User: What surface does the binder cover on this target, the conserved DNA-binding protein YbaB from Actinoplanes philippinensis?

Target sequence: MVFGGGQSMEEALRSGEVIQRRLEQLQEGLAAITAEGRDSSGLIQVTVGAGGVLTDVYVNPRAMRLASEDLADGFKQAHAAASLALAERIAEVRRETFGGEDPLADLEGKQAGEIFADLRRSADRGIDDALAQVEKLHRDLGR

Starting minibinder: SEEKERIRRIAEELLELAEEFYGDVPELKRKAGMSDDDPLVKKIRRFGDVLVNIAKLLFKIIA

Advisor: It covers a largely hydrophobic, helical surface with charged edges. The binder's first helix lies along target F98, F116 and R120, while its second follows the target helix from M9 to L30. All structures and binding effects here are computed predictions, not measurements. Each step edits the best binder so far, called the reference.

User: The first step is L28→M, L40→A and L57→D. Binder L28 grazes target I127 and L131, L40 rests on A130, and L57 lies against L23 and E24. What happens?

Advisor: The variant ranks far worse and has no reliable placement on the target. Aspartate may be repelled by target E24, and alanine offers less hydrophobic surface, but the effects cannot be separated.

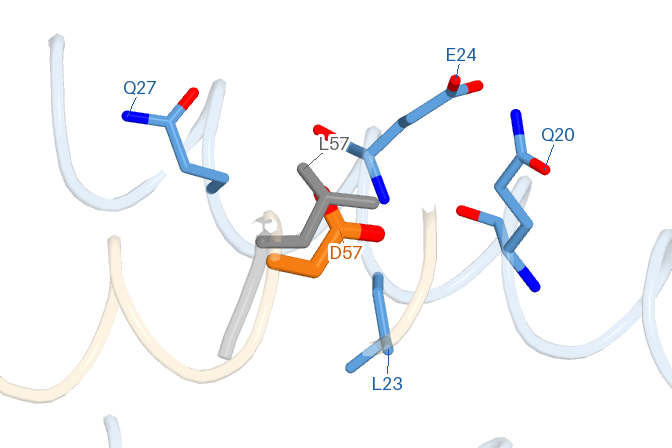
Binder L57→D, overlaid on the reference pose near target L23 and E24, with the old side chain gray, the new one orange and target residues blue. Throughout, dashed lines are the polar contacts of just the one model drawn; a bond that most other predictions lack is treated as absent in the text.

User: What about A32→Q, L40→M and L57→N? Binder A32 just reaches target L131 and V134, while the leucines touch A130 and the L23/E24 pair, respectively.

Advisor: This is a large predicted loss, with no dependable pose. Asparagine is neutral, so charge repulsion cannot explain this one. Losing nonpolar contact with target L23 might.

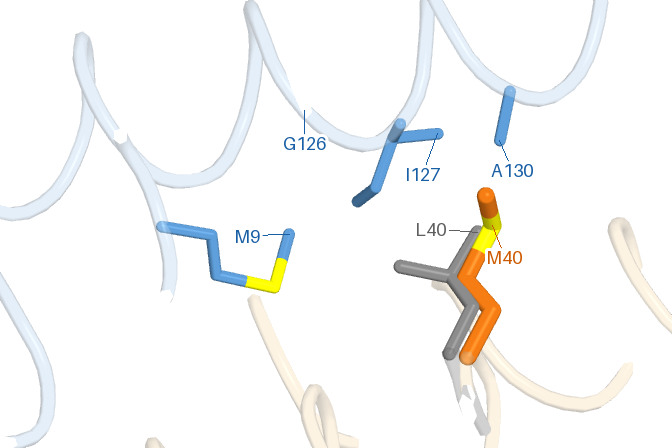
Binder L40→M, overlaid on the reference pose near target M9, I127 and A130.

User: Next come F47→Y and L57→Y. Binder F47 sits among target M9, A12, L13, L119 and A123, and L57 meets L23 and E24.

Advisor: The pair ranks far worse, and its position is uncertain. Tyrosine at 47 would bring a hydroxyl into a nonpolar pocket, a plausible cost, though the ring at 57 could also interfere.

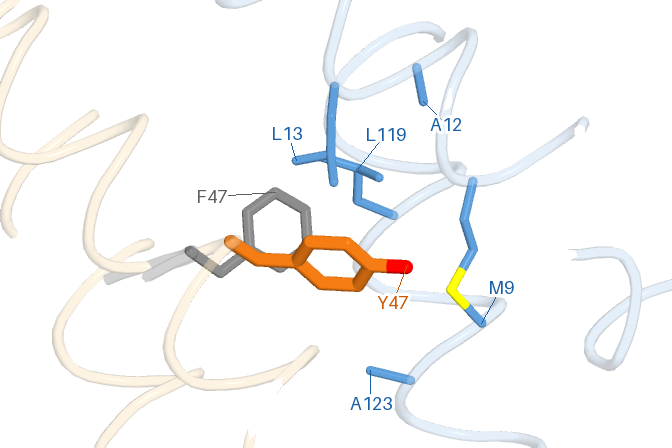
Binder F47→Y, with target M9, A12, L13, L119 and A123.

User: And I44→F with N53→L? Binder I44 touches target M9 and I127, and N53 touches Q20.

Advisor: The predicted loss is large, and no trustworthy pose emerges. Phenylalanine may crowd its site, while leucine cannot hydrogen-bond through its side chain to a polar neighbor like target Q20.

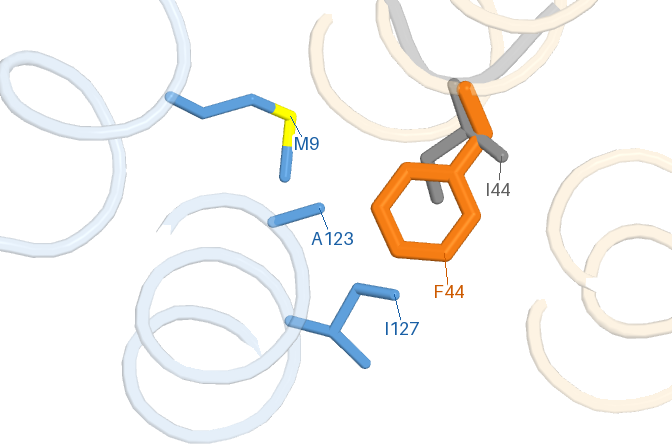
Binder I44→F, overlaid on the reference pose near target M9, A123 and I127.

User: Suppose I44→F comes with N53→Y and I62→A. Binder I44 and N53 contact target M9, I127 and Q20 as before, and I62 brushes R94.

Advisor: It too ranks far worse, without a reliable pose. The shared phenylalanine makes crowding at 44 a suspect, but both variants also replace binder N53.

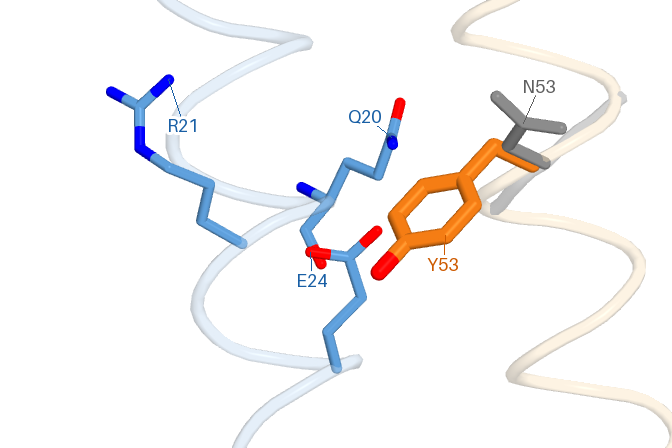
Binder N53→Y, overlaid on the reference pose near target Q20, R21 and E24.

User: How do M34→I, V50→Q and L57→R fare? Binder M34, in the loop, skims target A130 and V134. V50 lies over G16 and E17, and L57 against L23 and E24.

Advisor: They bring a large predicted loss and an unresolved placement. Arginine could in principle pair with target E24, but glutamine may be too long and polar where the helices approach closely at target G16.

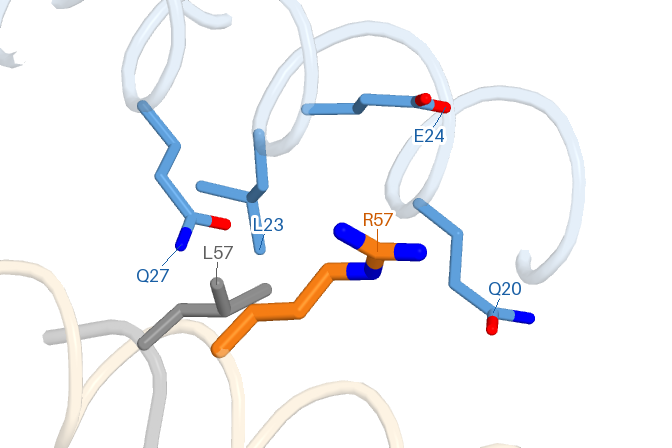
Binder L57→R, with target Q20, L23, E24 and Q27.

User: Now L14→A and K42→Q. Binder L14 leans on target F116, and K42 has no lasting target contact.

Advisor: This ranks better and becomes the reference, carrying both edits forward. A14 still touches target F116, and Q42 stays off the interface. Binder L51 now reaches F116 too, and K43 meets target M9. The smaller alanine may let both helices settle around the ring, although Q42 could contribute indirectly.

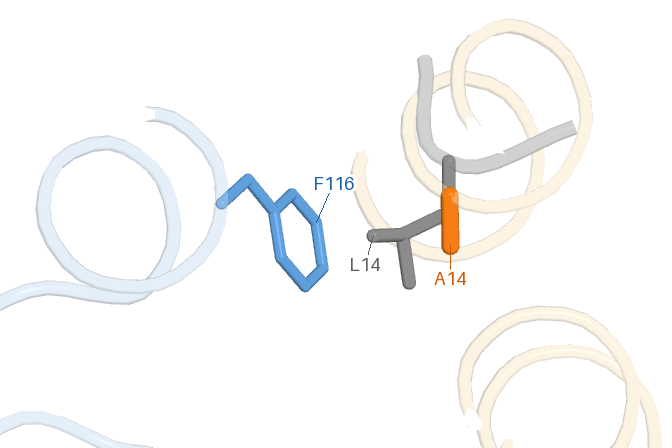
Binder L14→A, with target F116.

User: What of I10→T, M34→F and I44→V? Binder I10 contacts target P103, A112 and F116, M34 grazes A130, and I44 now touches A123 and I127.

Advisor: The result ranks far worse. The pose shifts, leaving T10 only brushing target L13, F34 against R94 and V44 against L23. A smaller, polar residue at 10 may loosen the hydrophobic hold around target F116, though the loop edit could matter too.

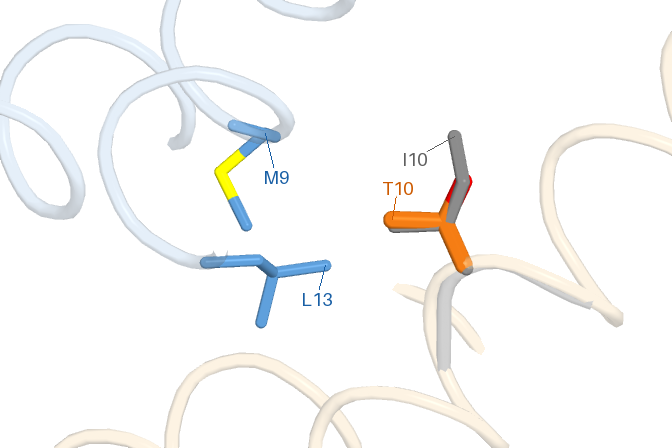
Binder I10→T, with the old binder overlaid on the new pose near target M9 and L13.

User: Take I44→V, K56→E and L57→T. Binder I44 touches target A123 and I127, K56 has no persistent partner, and L57 meets L23, E24 and Q27.

Advisor: It is a predicted gain, and all three edits enter the reference. V44 keeps target I127, T57 keeps the leucine's partners, and E56 makes no steady contact. Binder E3 gains a salt bridge to target R94, and R6 reaches P103. Binder R46 takes over the bridge to target E10 from K43, while I61 loses target L26.

Threonine's compact mix of methyl and hydroxyl may suit this partly polar patch, but no edit is isolated. Valine at 44 evidently need not cause the previous loss.

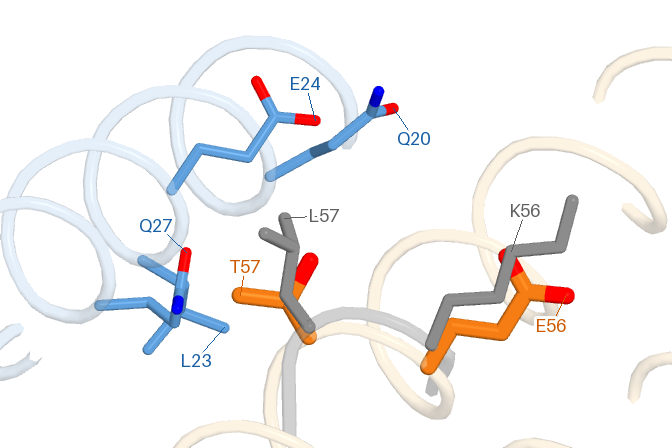
Binder L57→T and K56→E, with target Q20, L23, E24 and Q27.

User: Then L17→F, R46→I and F47→M? Binder L17 touches target F116 and R120. R46 bridges to E10 and E17 and lies on L13, while F47 fills the pocket between M9 and A123.

Advisor: Here the predicted loss is large. F17 adds target A117, but I46 retains only L13, and M47 loses A123. Binder K43 regains target E10, yet losing the arginine's salt bridges and the ring's pocket filling probably outweighs that.

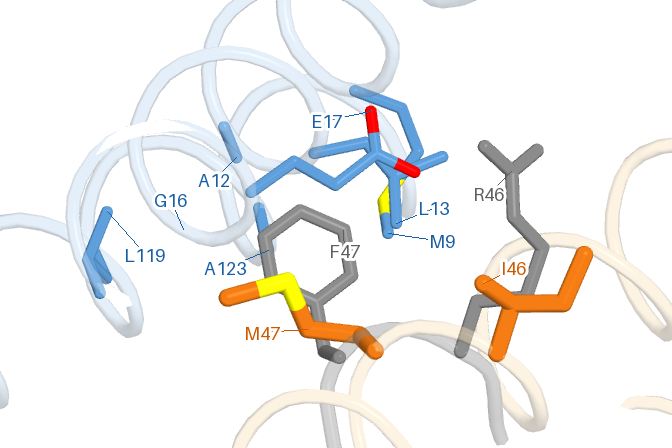
Binder F47→M and R46→I, with target M9, A12, L13, E17, L119 and A123.

User: Consider A14→M, F47→Y and T57→M. Binder A14 touches target F116, F47 occupies its nonpolar pocket, and T57 meets L23, E24 and Q27.

Advisor: That ranks far worse. The binder adopts a different pose in which none of the new residues holds a steady target contact. Each is larger than the one it replaces, so they may disrupt a close fit.

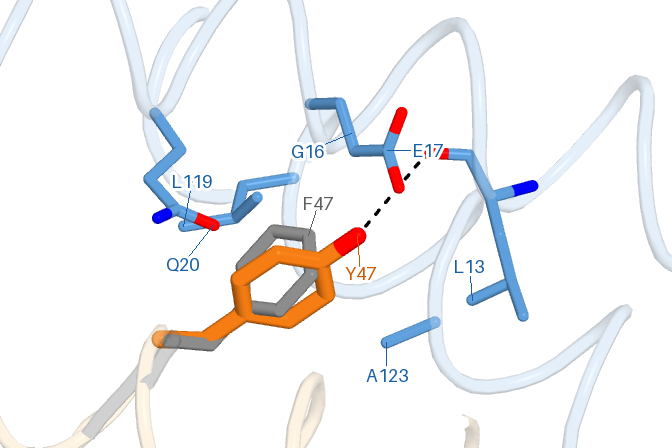
Binder F47→Y, with the old binder overlaid on the new pose near target L13, G16, L119 and A123.

User: How about R6→E, A14→G and L17→F? Binder R6 rests on the target loop at E101 and P103, A14 on F116, and L17 on F116 and R120.

Advisor: The variant ranks worse. F17 adds target L119, but E6 loses steady contact and G14 hardly reaches F116. Binder I7 and I10 also lose target P103. Glutamate may be repelled by the acidic loop, and glycine removes a useful methyl and tends to destabilize helices.

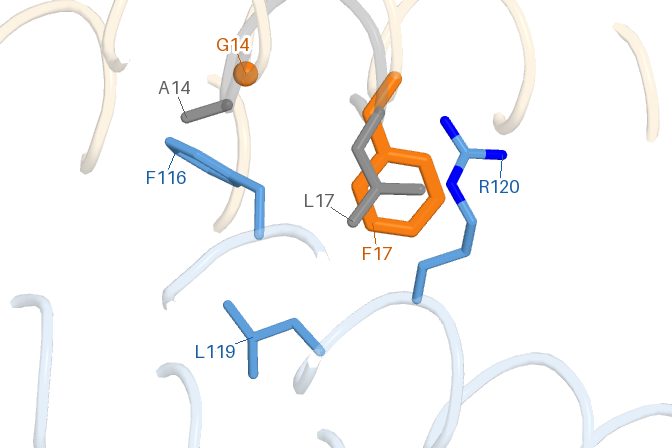
Binder L17→F and A14→G, with target F116, L119 and R120.

User: And L17→F with F21→Y? Binder L17 contacts target F116 and R120, and F21 contacts R120 and A123.

Advisor: The outcome is a predicted loss. F17 keeps the same partners, while Y21 hydrogen-bonds to target R120 and D124 and reaches I127. Binder E20 replaces D24 in bridging to target R120, and E3 loses its bridge to R94. These contacts do not clearly explain the loss, and new hydrogen bonds evidently guarantee no predicted gain.

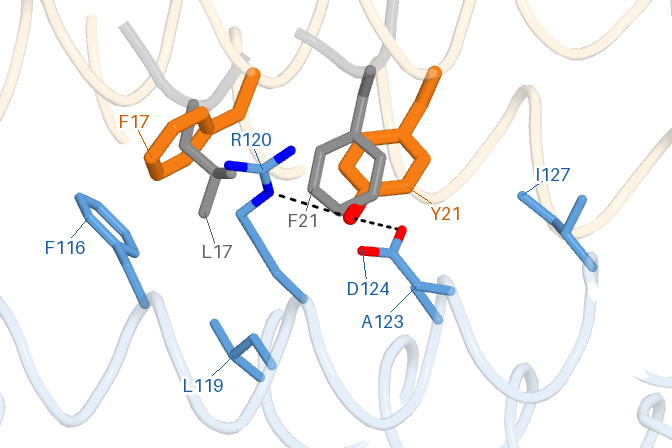
Binder F21→Y and L17→F, with target F116, R120, A123, D124 and I127.

User: What follows from R6→E, D24→Y and I61→Y? Binder R6 touches target E101 and P103, and D24 bridges to R120. I61 nestles among Q27, L30, R94 and F98, with a backbone hydrogen bond to R94.

Advisor: It ranks far worse, with no credible placement. The edits remove a salt bridge, put an acid beside an acidic loop and may overfill the site around 61. Any of these could be responsible.

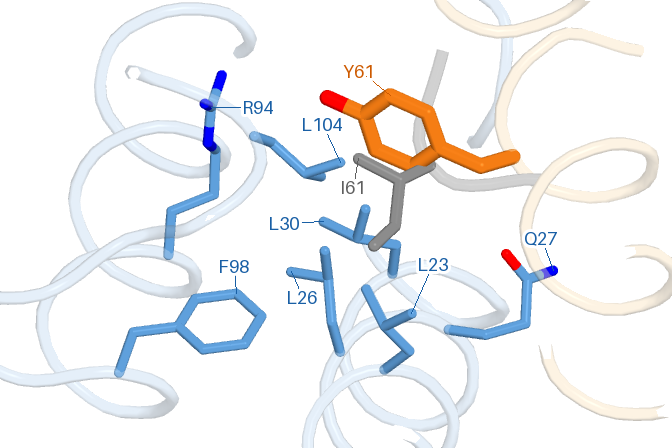
Binder I61→Y, with target Q27, L30, R94 and F98.

User: Now I10→V, E13→L and F47→Y. Binder I10 contacts target P103, L104, A112 and F116, E13 touches F116, and F47 sits between M9 and A123.

Advisor: A large predicted loss results. The pose shifts, and V10 loses target P103 and L104, while binder L13 keeps F116. Y47 leaves target M9, A12 and L13 for G16 and Q20, retaining L119 and A123. The pocket may reject the hydroxyl, and valine may be too short to reach the loop.

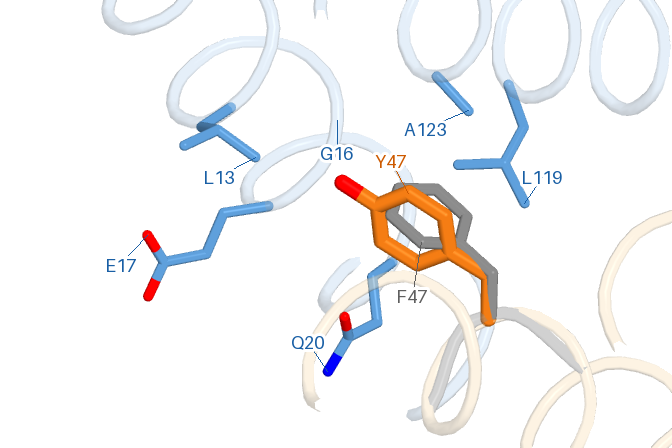
Binder F47→Y, with the old binder overlaid on the new pose near target G16, Q20, L119 and A123.

User: What about E3→W and R46→H? Binder E3 lies against target R94 and R95, bridging to R94. R46 bridges to E10 and E17 and touches L13.

Advisor: The pair ranks far worse and cannot be placed reliably. Tryptophan is uncharged, and histidine is shorter than arginine and mostly neutral, so salt bridges at both ends of the interface are probably lost.

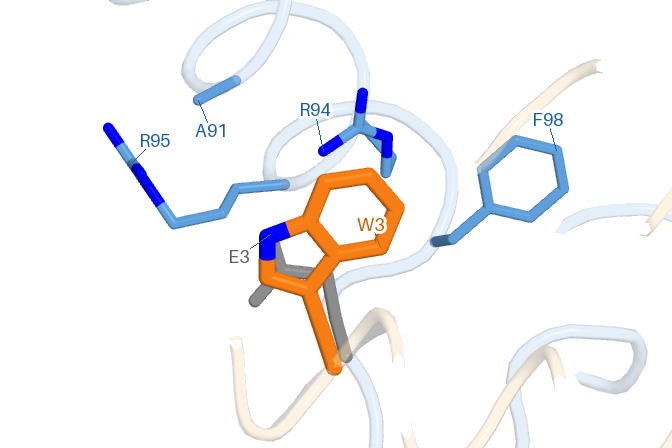
Binder E3→W, overlaid on the reference pose near target R94, R95 and F98.

User: Which design is best overall?

Advisor: The reference carrying L14→A, K42→Q, I44→V, K56→E and L57→T ranks far better than the start, and its interface is predicted with confidence.

Final sequence: SEEKERIRRIAEEALELAEEFYGDVPELKRKAGMSDDDPLVQKVRRFGDVLVNIAETLFKIIA

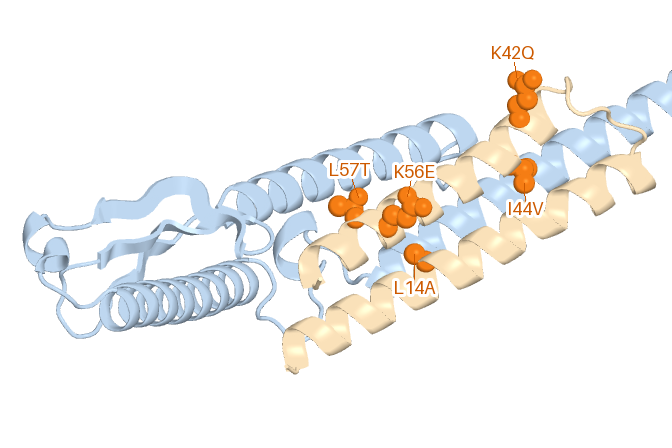
The final complex, with the target pale blue, the binder pale orange and the side chains that differ from the start as orange spheres.

User: So what does this target want from a binder?

Advisor: The predictions favor a closely fitted hydrophobic core, though edits come in groups, so individual preferences are inferences. Binder F47 fills the pocket of target M9, A12, L13, L119 and A123. Binder I10, A14, L17 and L51 surround target F116, and I61 sits by target L30 and F98. Compact side chains appear to suit several binder sites: alanine at 14, valine at 44 and 50, and threonine at 57.

At the edges, the predictions favor complementary charges: binder R46 with target E10 and E17, binder E3 with target R94, and binder D24 with target R120. They argue against removing those charges, placing an acid at 6, shrinking I10, replacing F47 with tyrosine or methionine, and adding aromatic bulk at 17, 44 or 61.